Client: Which surface of the target, an ISAs1 family transposase from Enterobacterales, does this nanobody cover?

The target sequence is: MELKKLMEHISIIPDYRQAWKVEHKLSDILLLTICAVISGAESWEDIEDFGETHLDFLKQYGDFENGIPVPDTIARVVSCISPAQFHECFINW

The starting nanobody is: QWQLVESGGGLVQAGGSLRLSCTASGFTVEINPMAWYRQTAGNEREWVAFILSDGGTNYAKSVKGRFTISRDNAKNTVYLQMNSLKPEDTAVYYCATLDFDSPTPFALHWGQGTPVTVSS

Predicted starting complex, target first:
Amino acid sequence: MELKKLMEHISIIPDYRQAWKVEHKLSDILLLTICAVISGAESWEDIEDFGETHLDFLKQYGDFENGIPVPDTIARVVSCISPAQFHECFINW
Amino acid sequence: QWQLVESGGGLVQAGGSLRLSCTASGFTVEINPMAWYRQTAGNEREWVAFILSDGGTNYAKSVKGRFTISRDNAKNTVYLQMNSLKPEDTAVYYCATLDFDSPTPFALHWGQGTPVTVSS
Repeated sequence: MELKKLMEHISIIPDYRQAWKVEHKLSDILLLTICAVISGAESWEDIEDFGETHLDFLKQYGDFENGIPVPDTIARVVSCISPAQFHECFINW
Repeated sequence: QWQLVESGGGLVQAGGSLRLSCTASGFTVEINPMAWYRQTAGNEREWVAFILSDGGTNYAKSVKGRFTISRDNAKNTVYLQMNSLKPEDTAVYYCATLDFDSPTPFALHWGQGTPVTVSS
């Protein structure tokens, strides 16, 4: 599975949330999640901690003007992508 | 049957340099996020650096400015260039990537490791 293919799949997934209600795009939350997990994150809280610690890096690749989403938001957004589709994107990536 | 094989470890004097290699099989390093970790005796593995498919890199604070992660897509290999080595860098070094076959969302594939000893 290729990261480029995962990013392409992420880009075409419609953000199911209304844009005016959200501080972070789906693609930015998934970018944060991938970088945190490859860096050793083992929980949603670890993902938020990674984001706070590496904010300058993340800003080079995504829009984090509003900071890092709280762990509950990360978990909700990632879980609301079909778990089968999320799994399949990684497998087919 | 993804495999990661690290090499290039050894004994080096403080202030010296080493380059580690991690050759992948069963997948391509060009398109998968790749990371280096290290483990000292009695401690958990700690993240050292990662490289993303678009070439983006990031480093742990303790190694930034001294270590460089890179890759050679033609050889399907990721490198860790370690400069200005300190005795504190003594560890077994592992490469890793995401594990999509694990039932947990936070799992990684690991290599077997390559030991590095930095003498004072």

Consultant: It covers a largely hydrophobic face made of helices and a connecting loop. All structures and effects here come from comparing computed models, not from measurement. Residues are numbered sequentially along each chain, without an antibody scheme. Each step makes one swap in the parent, meaning the best design so far.

Client: Binder A96, in CDR3, only grazes target I38. Which way does predicted affinity move with A96S?

Consultant: Nowhere; it stays put, and the parent stands. Serine grazes I38 too, so the added hydroxyl seems to find no useful partner.

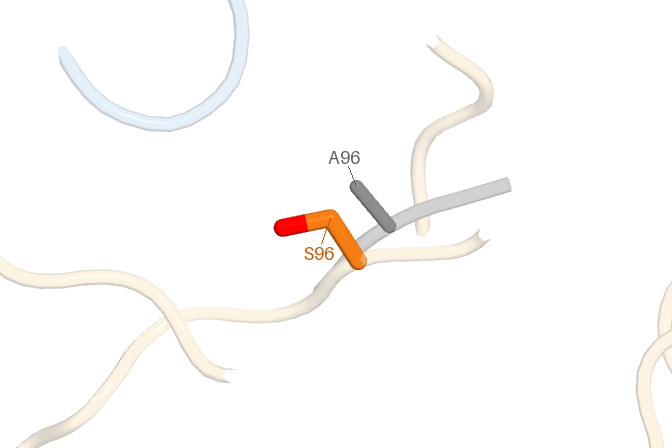
The binder's A96S swap, with the old side chain gray and the new one orange; target residues, blue elsewhere, are too distant to be drawn. These views use one predicted model apiece and draw its polar contacts as dashes; only those that persist from model to model count as bonds in the text.

Client: Binder D54, in CDR2, just reaches target Y61. Should D54N be considered a downgrade?

Consultant: No, a predicted upgrade, and it becomes the parent. N54 rests against target Y61 and W93. Asparagine is about the size of aspartate but uncharged, which probably makes it cheaper to shield from water beside aromatic rings.

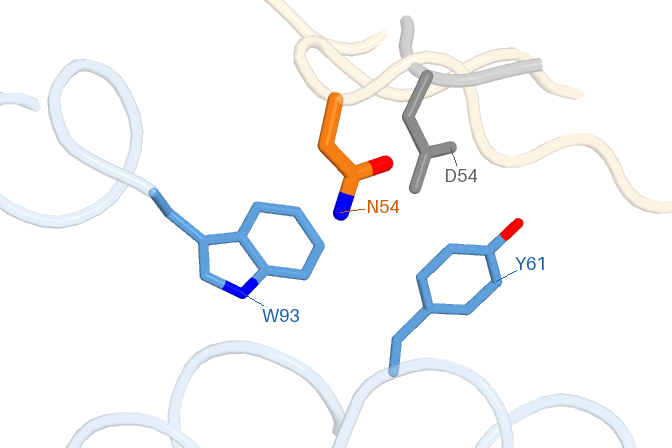
The D54N swap beside target Y61 and W93.

Client: Binder F106, in CDR3, nestles among target V37, E42, S43, W44 and I47. Compared with the parent, does F106K improve binding?

Consultant: No, predicted binding declines, so F106 stays. Lysine keeps only a faint touch on target V37. A flexible, charged chain is probably a poor substitute for a broad ring against these mostly nonpolar neighbours.

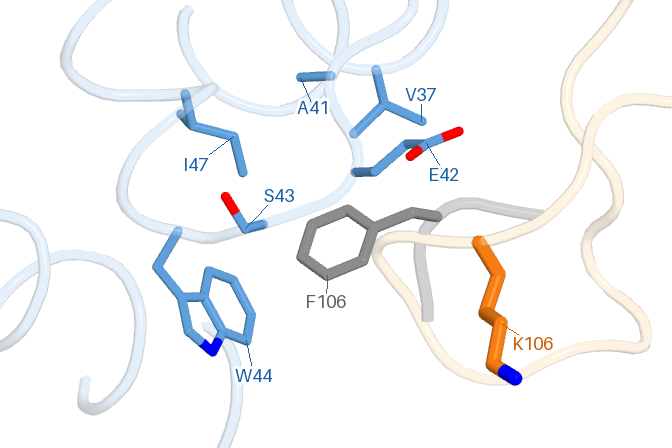
The F106K swap with target V37, A41, E42, S43, W44 and I47.

Client: In the current parent, binder I31 in CDR1 lies against target I91. Is binding gained or reduced with I31N?

Consultant: Gained, by prediction, and the parent now carries I31N/D54N. Asparagine lies against the same I91, so the contacts do not explain the gain.

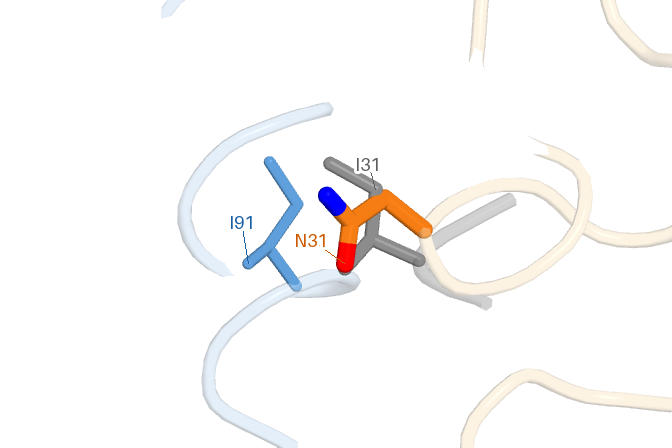
The I31N swap beside target I91.

Client: With binder N31 now against target I91, which direction does affinity take with N31V?

Consultant: It is predicted to hold level, so N31 stays. Valine also meets I91. Since this nonpolar residue matches asparagine, polarity alone cannot account for the previous step; being smaller than isoleucine may matter more.

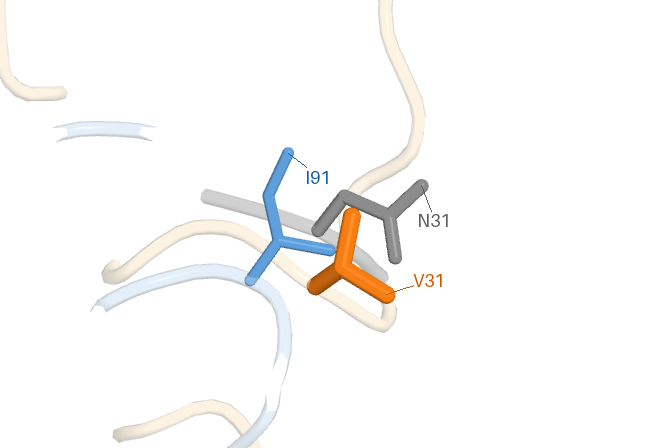
The N31V swap beside target I91.

Client: Binder F50, in CDR2, sits against target C35, I38, F57 and the target's own F50. Would F50A count as a downgrade?

Consultant: Yes, a large predicted downgrade, and it is dropped. The nanobody can no longer be placed reliably, so there are no new contacts to describe. Cutting the ring back to a methyl group probably leaves a gap over this hydrophobic patch.

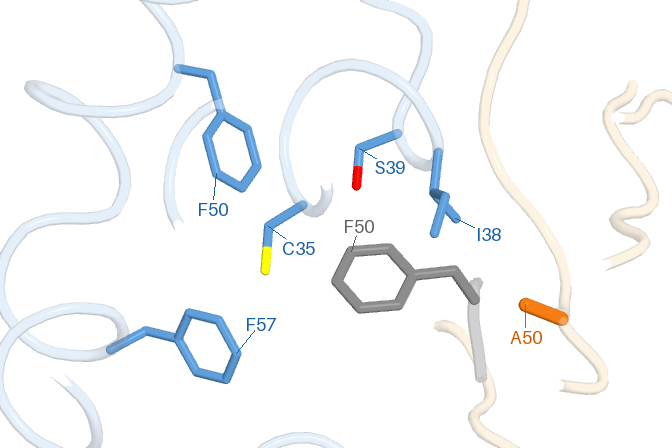
The binder's F50A swap with target C35, I38, S39, F50 and F57.

Client: Binder F50 therefore still covers that patch around target I38 and F57. Does the F50I version bind better than the parent?

Consultant: No, modelled binding falls sharply, and phenylalanine stays. Again no trustworthy arrangement emerges. Hydrophobicity alone seems insufficient: isoleucine branches near the backbone and lacks the ring's reach and flat face.

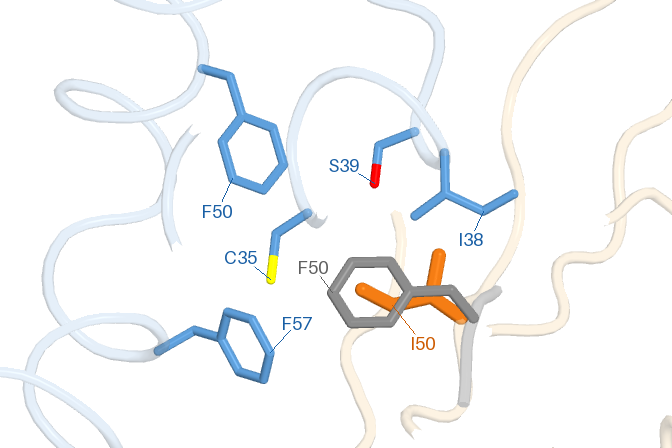
The binder's F50I swap with target C35, I38, S39, F50 and F57.

Client: F106K comes up again, now on the I31N/D54N parent, where the ring still meets target V37, E42, S43, W44 and I47. Is binding gained or reduced?

Consultant: Reduced in the prediction, so the parent holds. This time lysine lies along target E42. Even an oppositely charged neighbour apparently cannot repay the lost ring contacts.

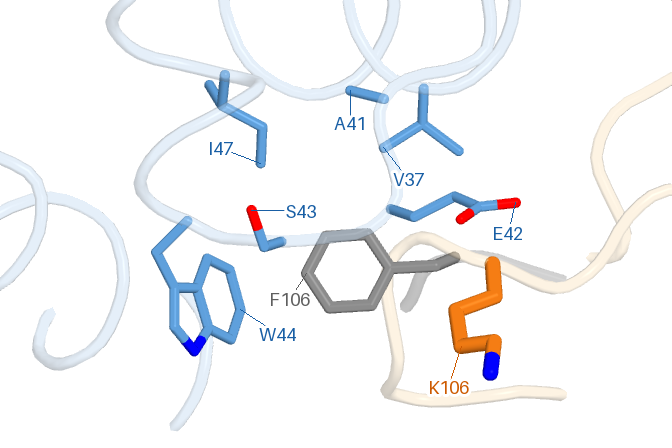
The F106K swap on the I31N/D54N parent, with target V37, A41, E42, S43, W44 and I47.

Client: Binder L52, in CDR2, leans on target C35 and W93. Where does affinity go with L52R?

Consultant: Steeply downward, as computed, and leucine stays. The variant has no dependable position on the target. Arginine is long and charged, and likely fits badly in this nonpolar spot.

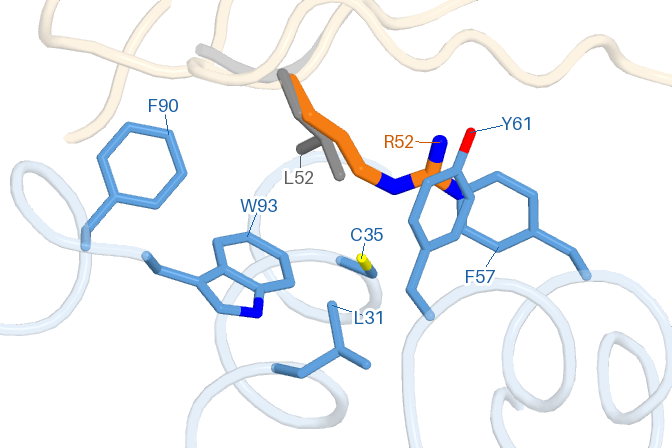
The L52R variant laid onto the parent's pose, with target L31, C35, F57, Y61, F90 and W93.

Client: Binder T97, in CDR3, makes only glancing contact with target I38. Should we regard T97K as a downgrade?

Consultant: Yes, a severe one in the prediction, so T97 is retained. Lysine has the same marginal contact, which leaves the drop unexplained. One possibility is that threonine supports the base of CDR3 in a way lysine cannot.

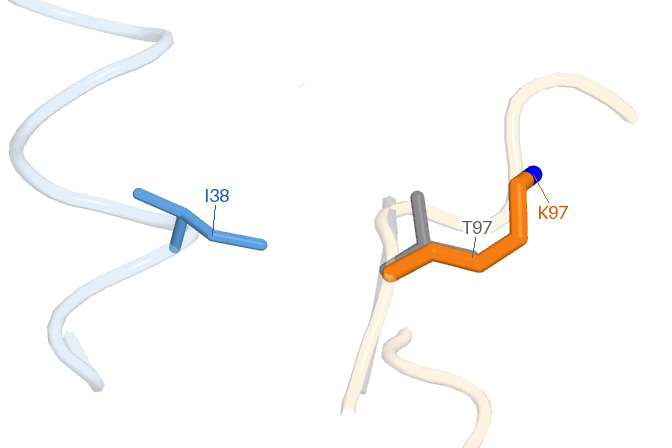
The T97K swap beside target I38.

Client: Binder G56, in CDR2, brushes target Y61. Is binding improved over the parent with G56N?

Consultant: No, it is expected to decline, and glycine stays. N56 lies against Y61 and hydrogen-bonds to it, so the contacts alone would suggest otherwise. Glycine may allow a backbone turn that other residues strain.

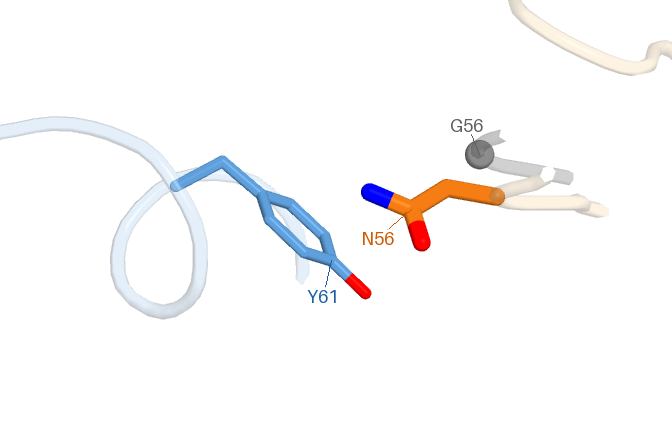
The G56N swap beside target Y61.

Client: Back at binder L52, against target C35 and W93, does L52D gain or lose binding?

Consultant: It loses a great deal of predicted binding and is set aside. How the variant would sit is uncertain. With both charges faring badly, on a long side chain and a short one, the site probably needs leucine's nonpolar bulk.

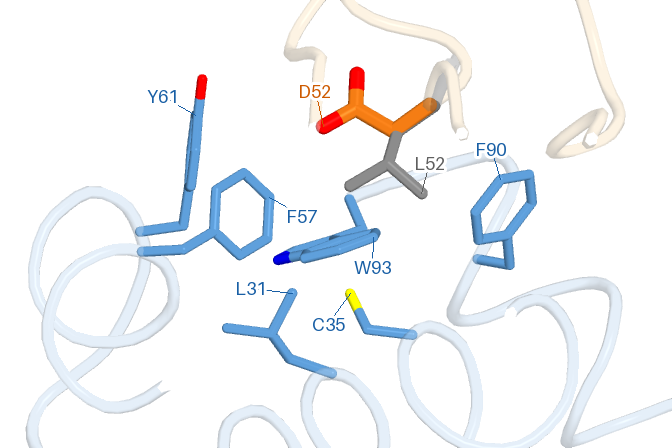
The L52D variant laid onto the parent's pose, with target L31, C35, F57, Y61, F90 and W93.

Client: Binder S102, in CDR3, skims target P83. Which way does affinity move with S102I?

Consultant: Predicted affinity stays about where it is, and so does the parent. I102 finds no lasting contact. Elsewhere, binder N31 gains a hydrogen bond to target E2 and settles against target K4, with a hydrogen bond between their backbones, while binder F100 loses target H87 and F90. These shifts may roughly cancel.

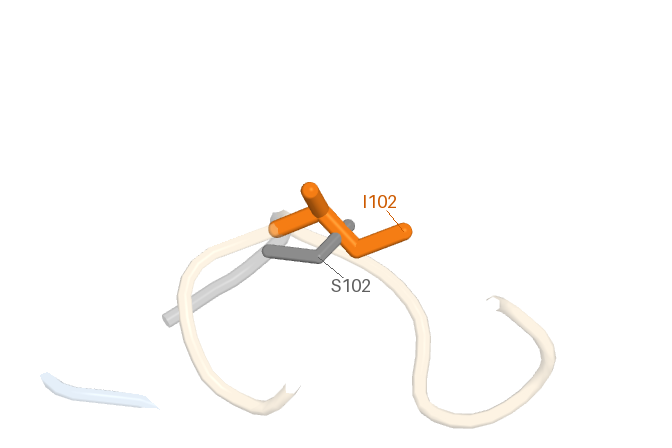
The S102I swap, with the parent laid onto the variant's pose and no target residue near enough to draw.

Client: Binder G56 still only brushes target Y61. Is G56R a downgrade from the parent?

Consultant: Yes, a predicted downgrade, and it is not kept. Arginine rests on Y61 and hydrogen-bonds to it, and binder P33 gains contact with target I38. Two quite different side chains now add contacts here yet rank lower, which supports the idea that the loop needs glycine's freedom.

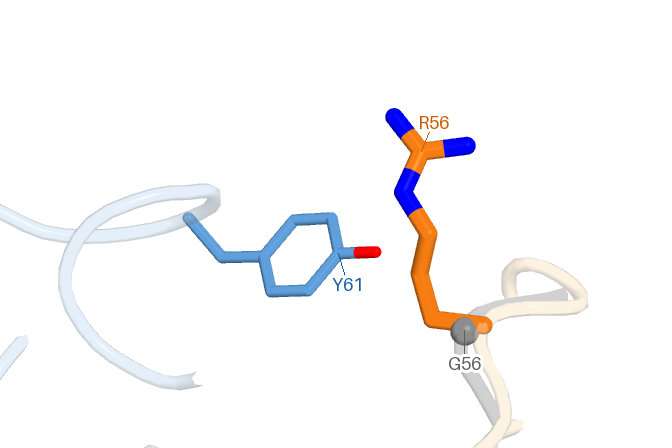
The G56R swap beside target Y61.

Client: Binder T104, in CDR3, has no consistent contact with the target. Does T104N improve on the parent's binding?

Consultant: Yes, predicted binding improves, and the swap joins the parent. N104 has no consistent contact either. However, binder W2 now meets target M1, and binder N31 touches and hydrogen-bonds to target E2, while binder F100 loses target H87. The benefit seems indirect, perhaps through a change in loop shape that adjusts how the nanobody sits.

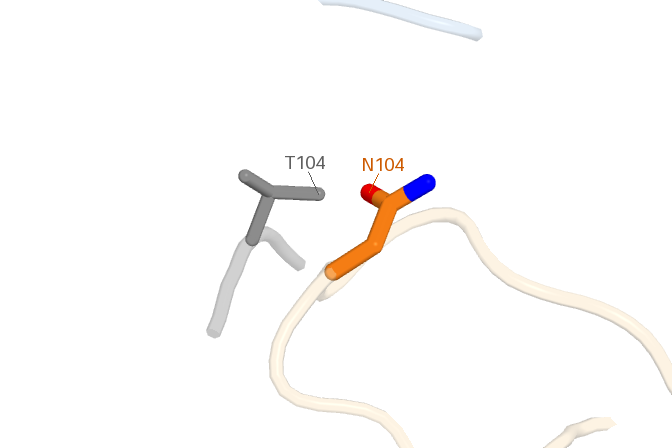
The T104N swap, with no target residue near enough to draw.

Client: Binder F27, in CDR1, also lacks a stable target contact. Is binding gained or reduced with F27M?

Consultant: Reduced, by prediction, so F27 stays. Methionine makes no stable contact either, so the interface offers no explanation. The ring may help support CDR1 from within the nanobody.

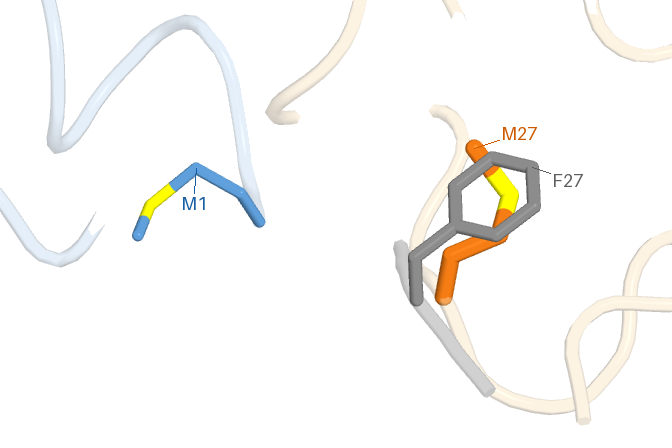
The F27M swap with target M1.

Client: Which design is best overall?

Consultant: The I31N/D54N/T104N variant. It is predicted to bind far better than the start, with moderate confidence in the modelled interface.

Its sequence is: QWQLVESGGGLVQAGGSLRLSCTASGFTVENNPMAWYRQTAGNEREWVAFILSNGGTNYAKSVKGRFTISRDNAKNTVYLQMNSLKPEDTAVYYCATLDFDSPNPFALHWGQGTPVTVSS

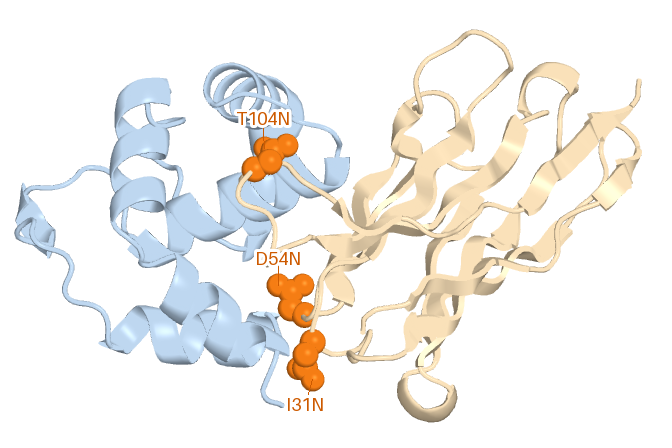
The whole final complex, with the target pale blue, the binder pale orange and the I31N/D54N/T104N side chains as orange spheres.

Client: What does this target want from a binder?

Consultant: The predictions favor hydrophobic cover for its helical face. That means an aromatic ring at binder 50, over target C35, I38 and F57; leucine at binder 52, against target C35 and F57; and another ring at binder 106, among target V37, W44 and I47. In the final model, binder L98 and L108 also cover target V37 and I38, and binder Y37 hydrogen-bonds to the backbone of target I38 and G40, though no swap tests these.

Around that core, they favor neutral asparagine over aspartate at binder 54, beside target Y61. Binder 31 suits asparagine, which ends up hydrogen-bonded to target E2 and the backbone of target L3, although valine does about as well on an earlier parent. Asparagine is also preferred at binder 104, apparently indirectly.

They disfavor charge at binder 52, lysine at 97 or 106, and giving up the rings at 27 or 50. They also favor leaving glycine at binder 56, even when a larger residue offers an extra hydrogen bond.